# A minibinder meets a SLAP domain-containing protein

The starting design is a 71-residue minibinder that lays two strands against strands of its target and rests two helices on the surfaces nearby. The target is a SLAP domain-containing protein from Companilactobacillus keshanensis, possibly just one domain of it. Every structure and outcome here is a computed prediction, and none has been checked by experiment.

Target sequence: MIRLQLAPNSDWKNDKKMVLDGVTYYRVSTNAWVKASDVYIYVYNKSKVRVNPDKNTRVIKPTGKLTDRALESSTDWKTDRYATINNEMYYRVSTEGFVKASEVHEYK

Starting binder: MSEVEQLAEGILKAIANGYRTVEAGLIAPKDDGEPKKSYVFDFDPDFDPNSEENRELVREVVREFLEEISQ

Structure prediction before any mutation:
């Protein structure tokens, strides 16, 4: 059986999306909204990834902006979050550093 | 791959790593702090993440989750 539940400290009321002047907001409590551009969707998962052997992987910020950092091919990194950013899958490897899931592989 | 499929794969990977209570939600990038909104997905101890039937069930749950945060 699979159950979806709000976290213990969340409202039980329905969460809604709002578009105001072309800006999307998510409702996170009775009287609180966040801009969609200020958040990303995550899944908590502490694990390890290895950069694929064919090339280095570029690091992005959660906004989707490329940084000048790349992780070397075939190196190992800890991760704690799986995320969707710009409709692509990423692993978090540092506080604001993300790498494409397609350019690494998760291992045990 | 669609957003539903992407998130379902993330949840299934967490289950394969041994989680049976999987936290997901919305979080601000600058904080290692508390999420803006979080949800808990509870799975039975014997849930098999390699079963295609079970993988499809996770996709359906994720679709409901995405609809909830988008409405």
């Amino acid at each position: 059986m699979i159950r979806l539940q709000l976290a213990p400290n969340s409202d039980w009321k329905n969460d809604k999306k709002m578009v105001l002047d072309g800006v999307t907001y998510y409702r996170v409590s009775t009287n609180a909204w966040v801009k969609a551009s200020d958040v990303y969707i995550y899944v908590y998962n502490k694990s390890k990834v290895r950069v694929n052997p064919d090339k280095n992987t570029r690091v992005i910020k959660p906004t989707g902006k490329l940084t000048d950092r790349a992780l070397e091919s075939s190196t190992d990194w800890k991760t704690d979050r799986y995320a969707t950013i710009n409709n692509e899958m990423y692993y978090r490897v540092s506080t604001e550093g993300f790498v494409k899931a397609s350019e690494v592989h998760e291992y045990k | 791959m669609s957003e539903v499929e992407q998130l379902a794969e993330g949840i299934l990977k967490a289950i394969a790593n041994g989680y049976r209570t999987v936290e997901a939600g919305l979080i601000a990038p600058k904080d290692d702090g508390e999420p803006k909104k979080s949800y808990v997905f509870d799975f039975d101890p014997d849930f098999d993440p390699n079963s295609e039937e079970n993988r499809e069930l996770v996709r359906e749950v994720v679709r409901e989750f995405l609809e909830e945060i988008s409405q």

The binder's first strand pairs with target Y40, Y42 and Y44, and its second with target R3, Q5 and A7. Each candidate is built on the running best, initially this design, and compared with it.

## The loop and the first helix

What happens when D32V removes a charge from the loop between the binder's strands? The candidate ranks far worse. D32 forms salt bridges with target R81 and R92, which valine cannot do. Their loss may matter in this pose, but the variant cannot be placed reliably, so its contacts are unknown.

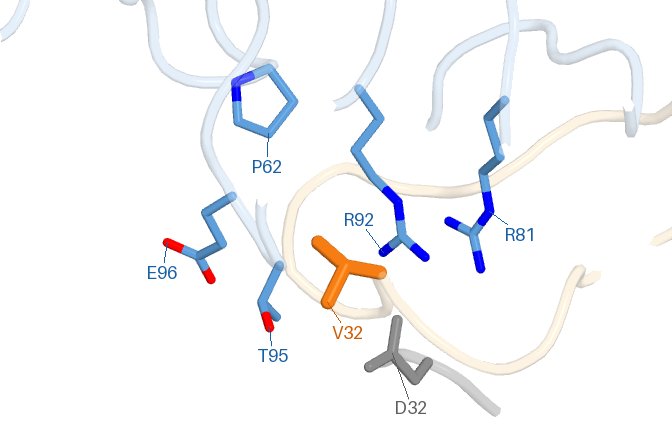
D32V laid onto the earlier pose, with the old side chain gray, the new one orange, and target residues including R81 and R92 blue. These views use one predicted model apiece and draw its polar contacts as dashes; the text goes by what most predictions agree on, which may be fewer bonds.

How about Q6I, in the first helix? The ranking hardly moves, and the starting design stays. Glutamine hydrogen-bonds to the backbone of target N87 and lies against E88 and M89. Isoleucine touches all three without the hydrogen bond, and binder D32 loses its bridge to target R81. Nonpolar contact may roughly offset these losses.

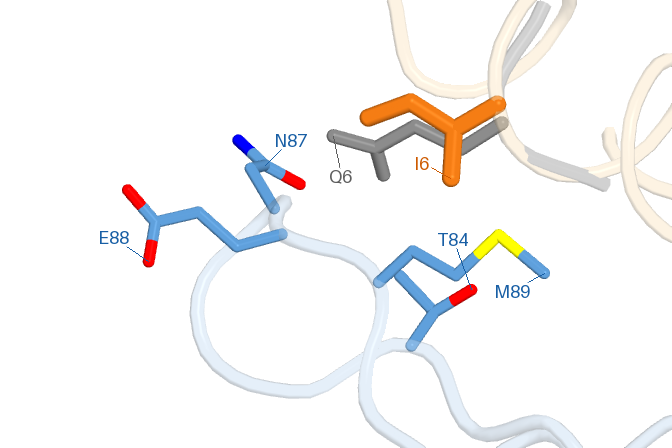
Q6I beside target T84, N87, E88 and M89.

## The first strand

Does the binder tolerate a smaller side chain with V22A? This substitution is predicted to diminish binding sharply. V22 only grazes target V43 and Y44, and the alanine variant has no dependable pose, so contacts explain little. Valine suits strands and may help the binder hold its own shape.

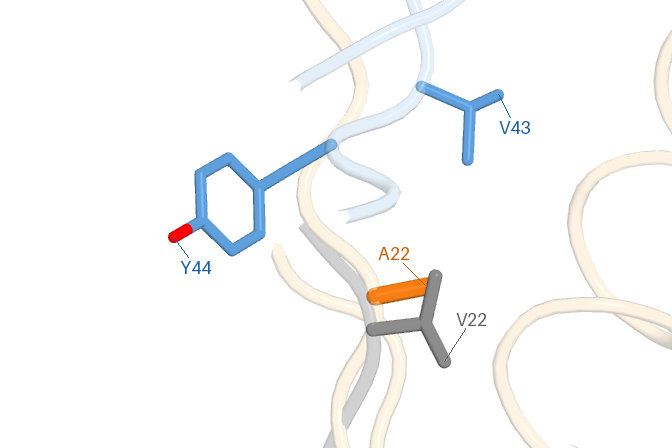
V22A near target V43 and Y44.

What of a larger side chain there, in V22W+I27L? It also ranks far worse, with no trustworthy placement. Before the change, binder I27 shares a backbone hydrogen bond with target Y40 and rests against Y40 and Y42. Both substitutions remove a beta-branched residue, which could unsettle the strand, but their effects cannot be separated.

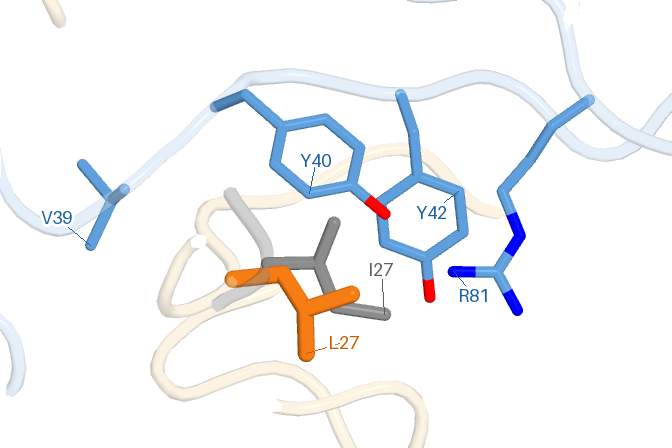
I27L with target V39, Y40, Y42 and R81.

## Around target I41 and V43

What does G10M do in the middle of the first helix? It is predicted to boost binding and becomes the running best. Glycine scarcely reaches target V43 and Y82, whereas methionine settles against both, along with A83 and M89. Its flexible, nonpolar chain probably fills space over this hydrophobic patch, outweighing the contacts that binder I11, A14 and A24 give up.

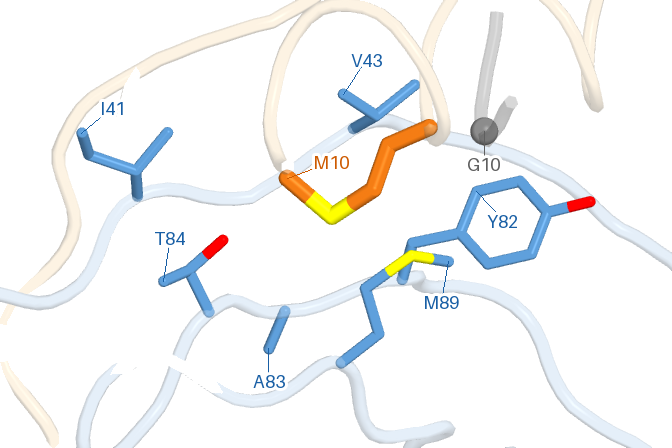
G10M among target V43, Y82, A83 and M89.

Does swapping isomers matter, as in L26I+I69L? The pair ranks worse and is dropped. In the first strand, I26 keeps leucine's contacts with target Y26 and V39 and adds I41. In the second helix, I69 lies against target W12 and Y26 and makes a backbone hydrogen bond with R27, while L69 merely brushes the surface. That suggests position 69 bears the cost, though neither substitution is tested alone.

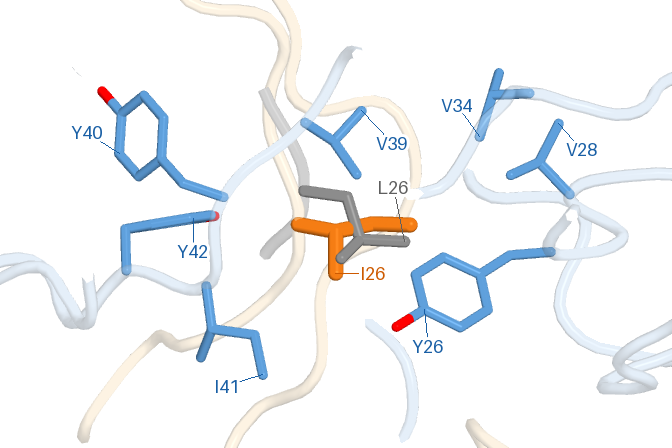
L26I with target Y26, V39 and I41.

## The second strand

What follows when S38A removes a hydroxyl? Predicted binding diminishes. Serine lightly touches target A7 and Y42, and alanine only Y42, which hardly explains the result. Farther away, binder I69, S70 and Q71 lose contacts with target W12, Y26 and V19, although the tail gains backbone hydrogen bonds to target K17.

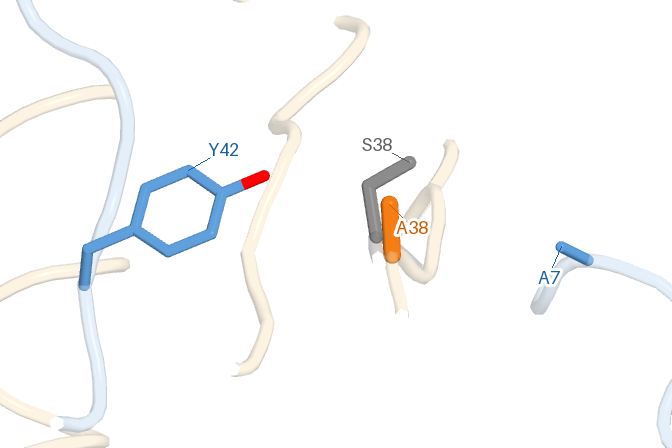
S38A near target A7 and Y42.

And alanine farther along, with D42A? This ranks worse too, leaving G10M as the only substitution carried forward. D42 makes a backbone hydrogen bond with target R3, while A42 just skims R3 and Q5. Alanine has the same backbone groups, so the aspartate may help indirectly by positioning the strand beside these polar residues.

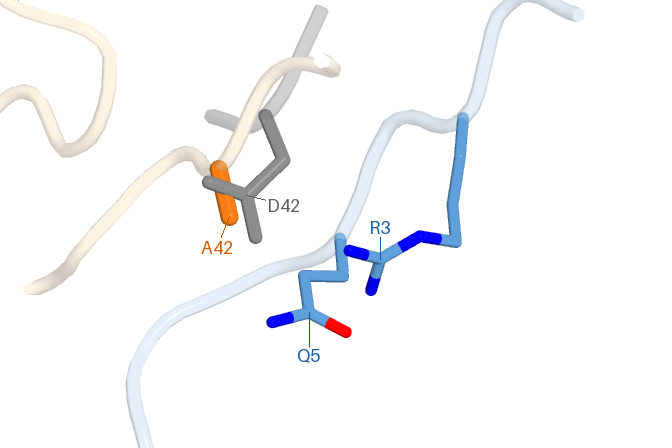
D42A beside target R3 and Q5.

## The loop and its approach

What if P29V+P35V replaces two loop prolines? The candidate ranks better and takes over as the running best. P29 touches target P62; V29 keeps that contact, adds Y40 and forms a backbone hydrogen bond with D38. Binder position 35 moves from target Y42 to D11 and W12 as the pose shifts. Valine offers the backbone NH that proline lacks, which plausibly extends the strand pairing, but the credit belongs to the pair.

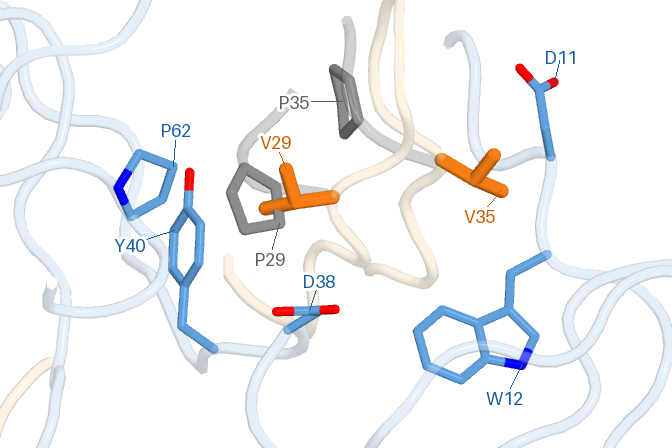
P29V+P35V, with the old binder laid onto the new pose, near target D11, W12, D38, Y40 and P62.

How does I27G+F41Y fare, with one substitution in each strand? It is predicted to diminish binding. G27 retains the backbone hydrogen bond to target Y40 but loses isoleucine's packing against Y40, Y42 and R81. Y41 meets target L4 just as phenylalanine does. The missing isoleucine seems the likelier cause, though the added hydroxyl could contribute.

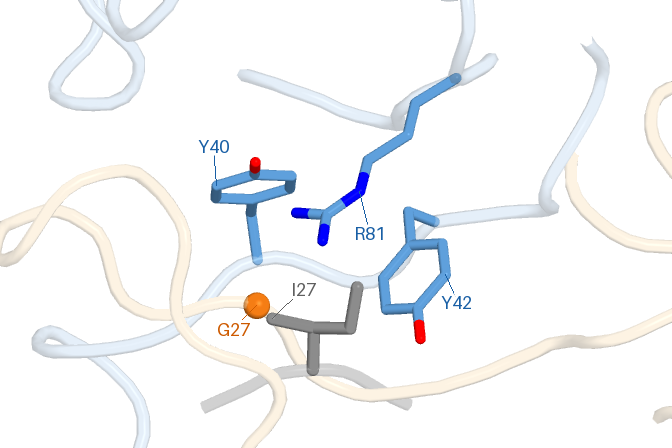
I27G with target Y40, Y42 and R81.

## The first helix near target Y91

Does the kind of positive side chain matter, as in K13R? The ranking is essentially unchanged, so lysine stays. Both residues lie along target Y82 and M89 and hydrogen-bond to Y91. Arginine loses the salt bridge to target E106, which suggests that the shared contacts count for more than this charge pair.

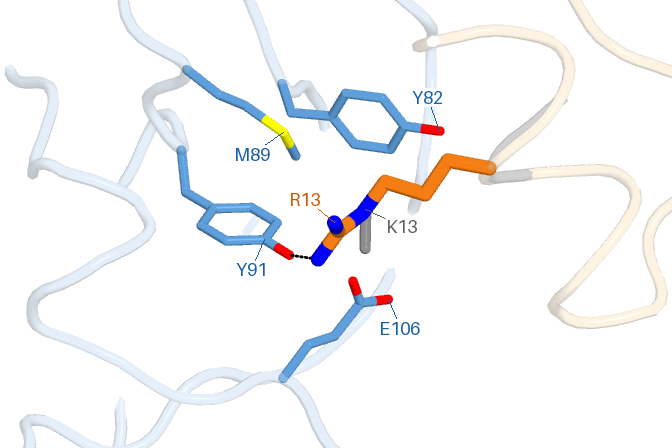
K13R among target Y82, M89, Y91 and E106.

## The paired strands

Can a compact residue stand in for a ring, with Y39V? The candidate ranks worse. In the second strand, tyrosine covers target L4, Q5 and L6, while valine reaches only L4 and Q5. Its preference for strands apparently does not repay the lost hydrophobic contact.

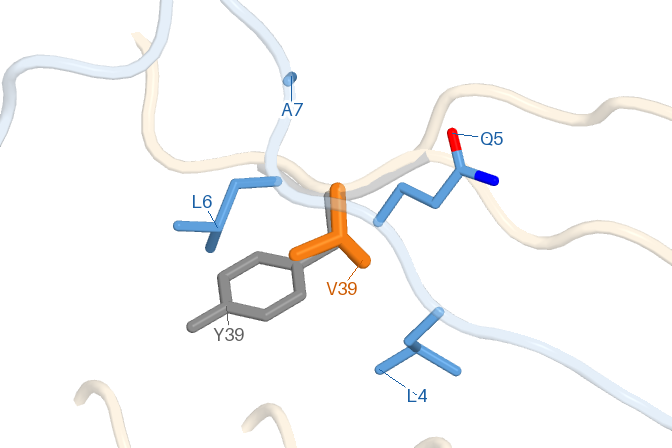
Y39V alongside target L4, Q5, L6 and A7.

What comes of adding bulk through G25V+E34W? Predicted binding diminishes greatly, and no convincing complex emerges. Binder G25 pairs with the backbone of target Y42, where a branched side chain might crowd the strands. In the loop, E34 forms a salt bridge with target R81 that tryptophan cannot make. Either substitution, or both, could be responsible.

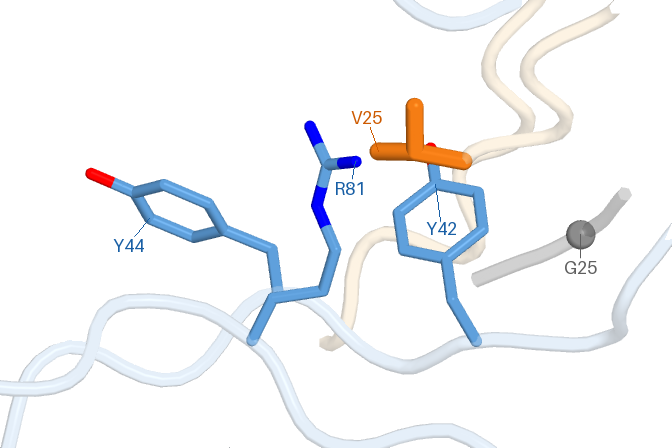
G25V laid onto the earlier pose, near target Y42, Y44 and R81.

## The surface around target Y82 and M89

What happens when Q6V+D32P revisits two positions? The pair is predicted to boost binding and becomes the running best. V6 trades glutamine's hydrogen bond to target N87 for contact with T84, E88 and M89. D32 by now has no stable partner, whereas P32 nestles against target P62 and E96 and hydrogen-bonds through its backbone to R81.

Unlike D32V earlier, this substitution has no steady salt bridges to sacrifice, which may explain the contrast. The pose shifts again, however, and Q6I alone makes little difference on the starting design, so neither substitution can claim the gain.

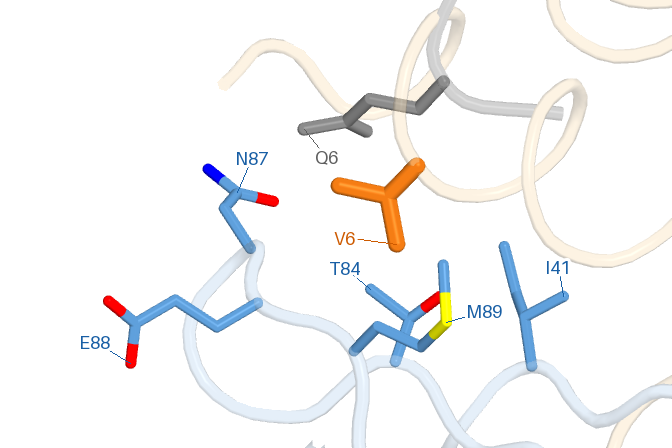
Q6V beside target T84, N87, E88 and M89.

How does the interface take a ring and a charge, in M10Y+G18E? The candidate ranks far worse. Y10 keeps target Y82 and M89 but loses V43 and A83, perhaps because a rigid ring fits this patch less well than methionine. Just beyond the helix, G18 lightly touches target K108, yet E18 finds no lasting partner. Losing glycine might also strain that loop, so the blame remains uncertain.

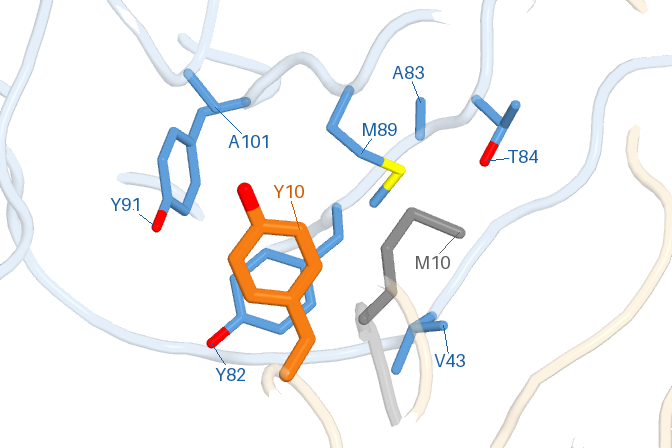
M10Y among target V43, Y82, A83 and M89.

Does arginine behave differently in K13R+A24V? This candidate ranks about level and is not kept. R13 preserves lysine's contacts with target Y82 and M89 and adds a hydrogen bond to Y91, which lysine lacks in this pose. In the first strand, V24 stays as peripheral as alanine, grazing target Y42 and V43 and now I41. An extra hydrogen bond need not improve the ranking.

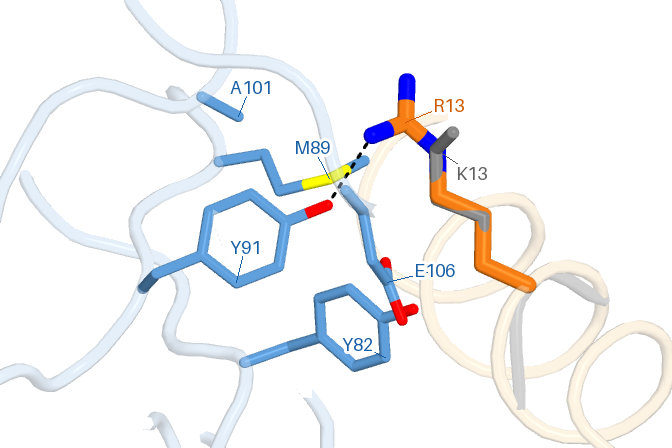
K13R with target Y82, M89, Y91 and E106.

## The whole interface

The best design carries Q6V+G10M+P29V+D32P+P35V. It ranks far better than the start, and its interface is predicted with confidence.

Final binder: MSEVEVLAEMILKAIANGYRTVEAGLIAVKDPGEVKKSYVFDFDPDFDPNSEENRELVREVVREFLEEISQ

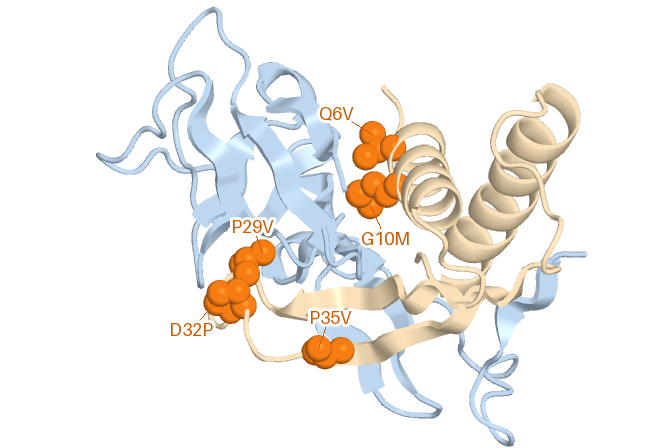
The final complex, with the target pale blue, the binder pale orange and the side chains that differ from the start as orange spheres.

What, then, does this target want? The predictions favor two paired strands, with binder E23, G25 and I27 bonded to the backbone of target Y44, Y42 and Y40, and binder V40, D42 and D44 to target Q5, R3 and M1. Along these strands they favor keeping beta-branched V22 and I27, polar S38 and D42, and a side chain at 39 large enough to reach target L6.

In the first helix, they favor flexible, nonpolar methionine at 10 over target V43, Y82, A83 and M89, and accept lysine or arginine at 13. Valines at 29 and 35 are favored together, as are valine at 6 and proline at 32. In the second helix, I69 supplies contact with target W12 and Y26.

The predictions argue against shrinking binder positions 22 and 39, alanine at 38 or 42, and removing a loop charge while it holds salt bridges. Glycine at 27, valine at 25, tyrosine at 10 and leucine at 69 also look unfavorable, though each is tested only alongside another substitution.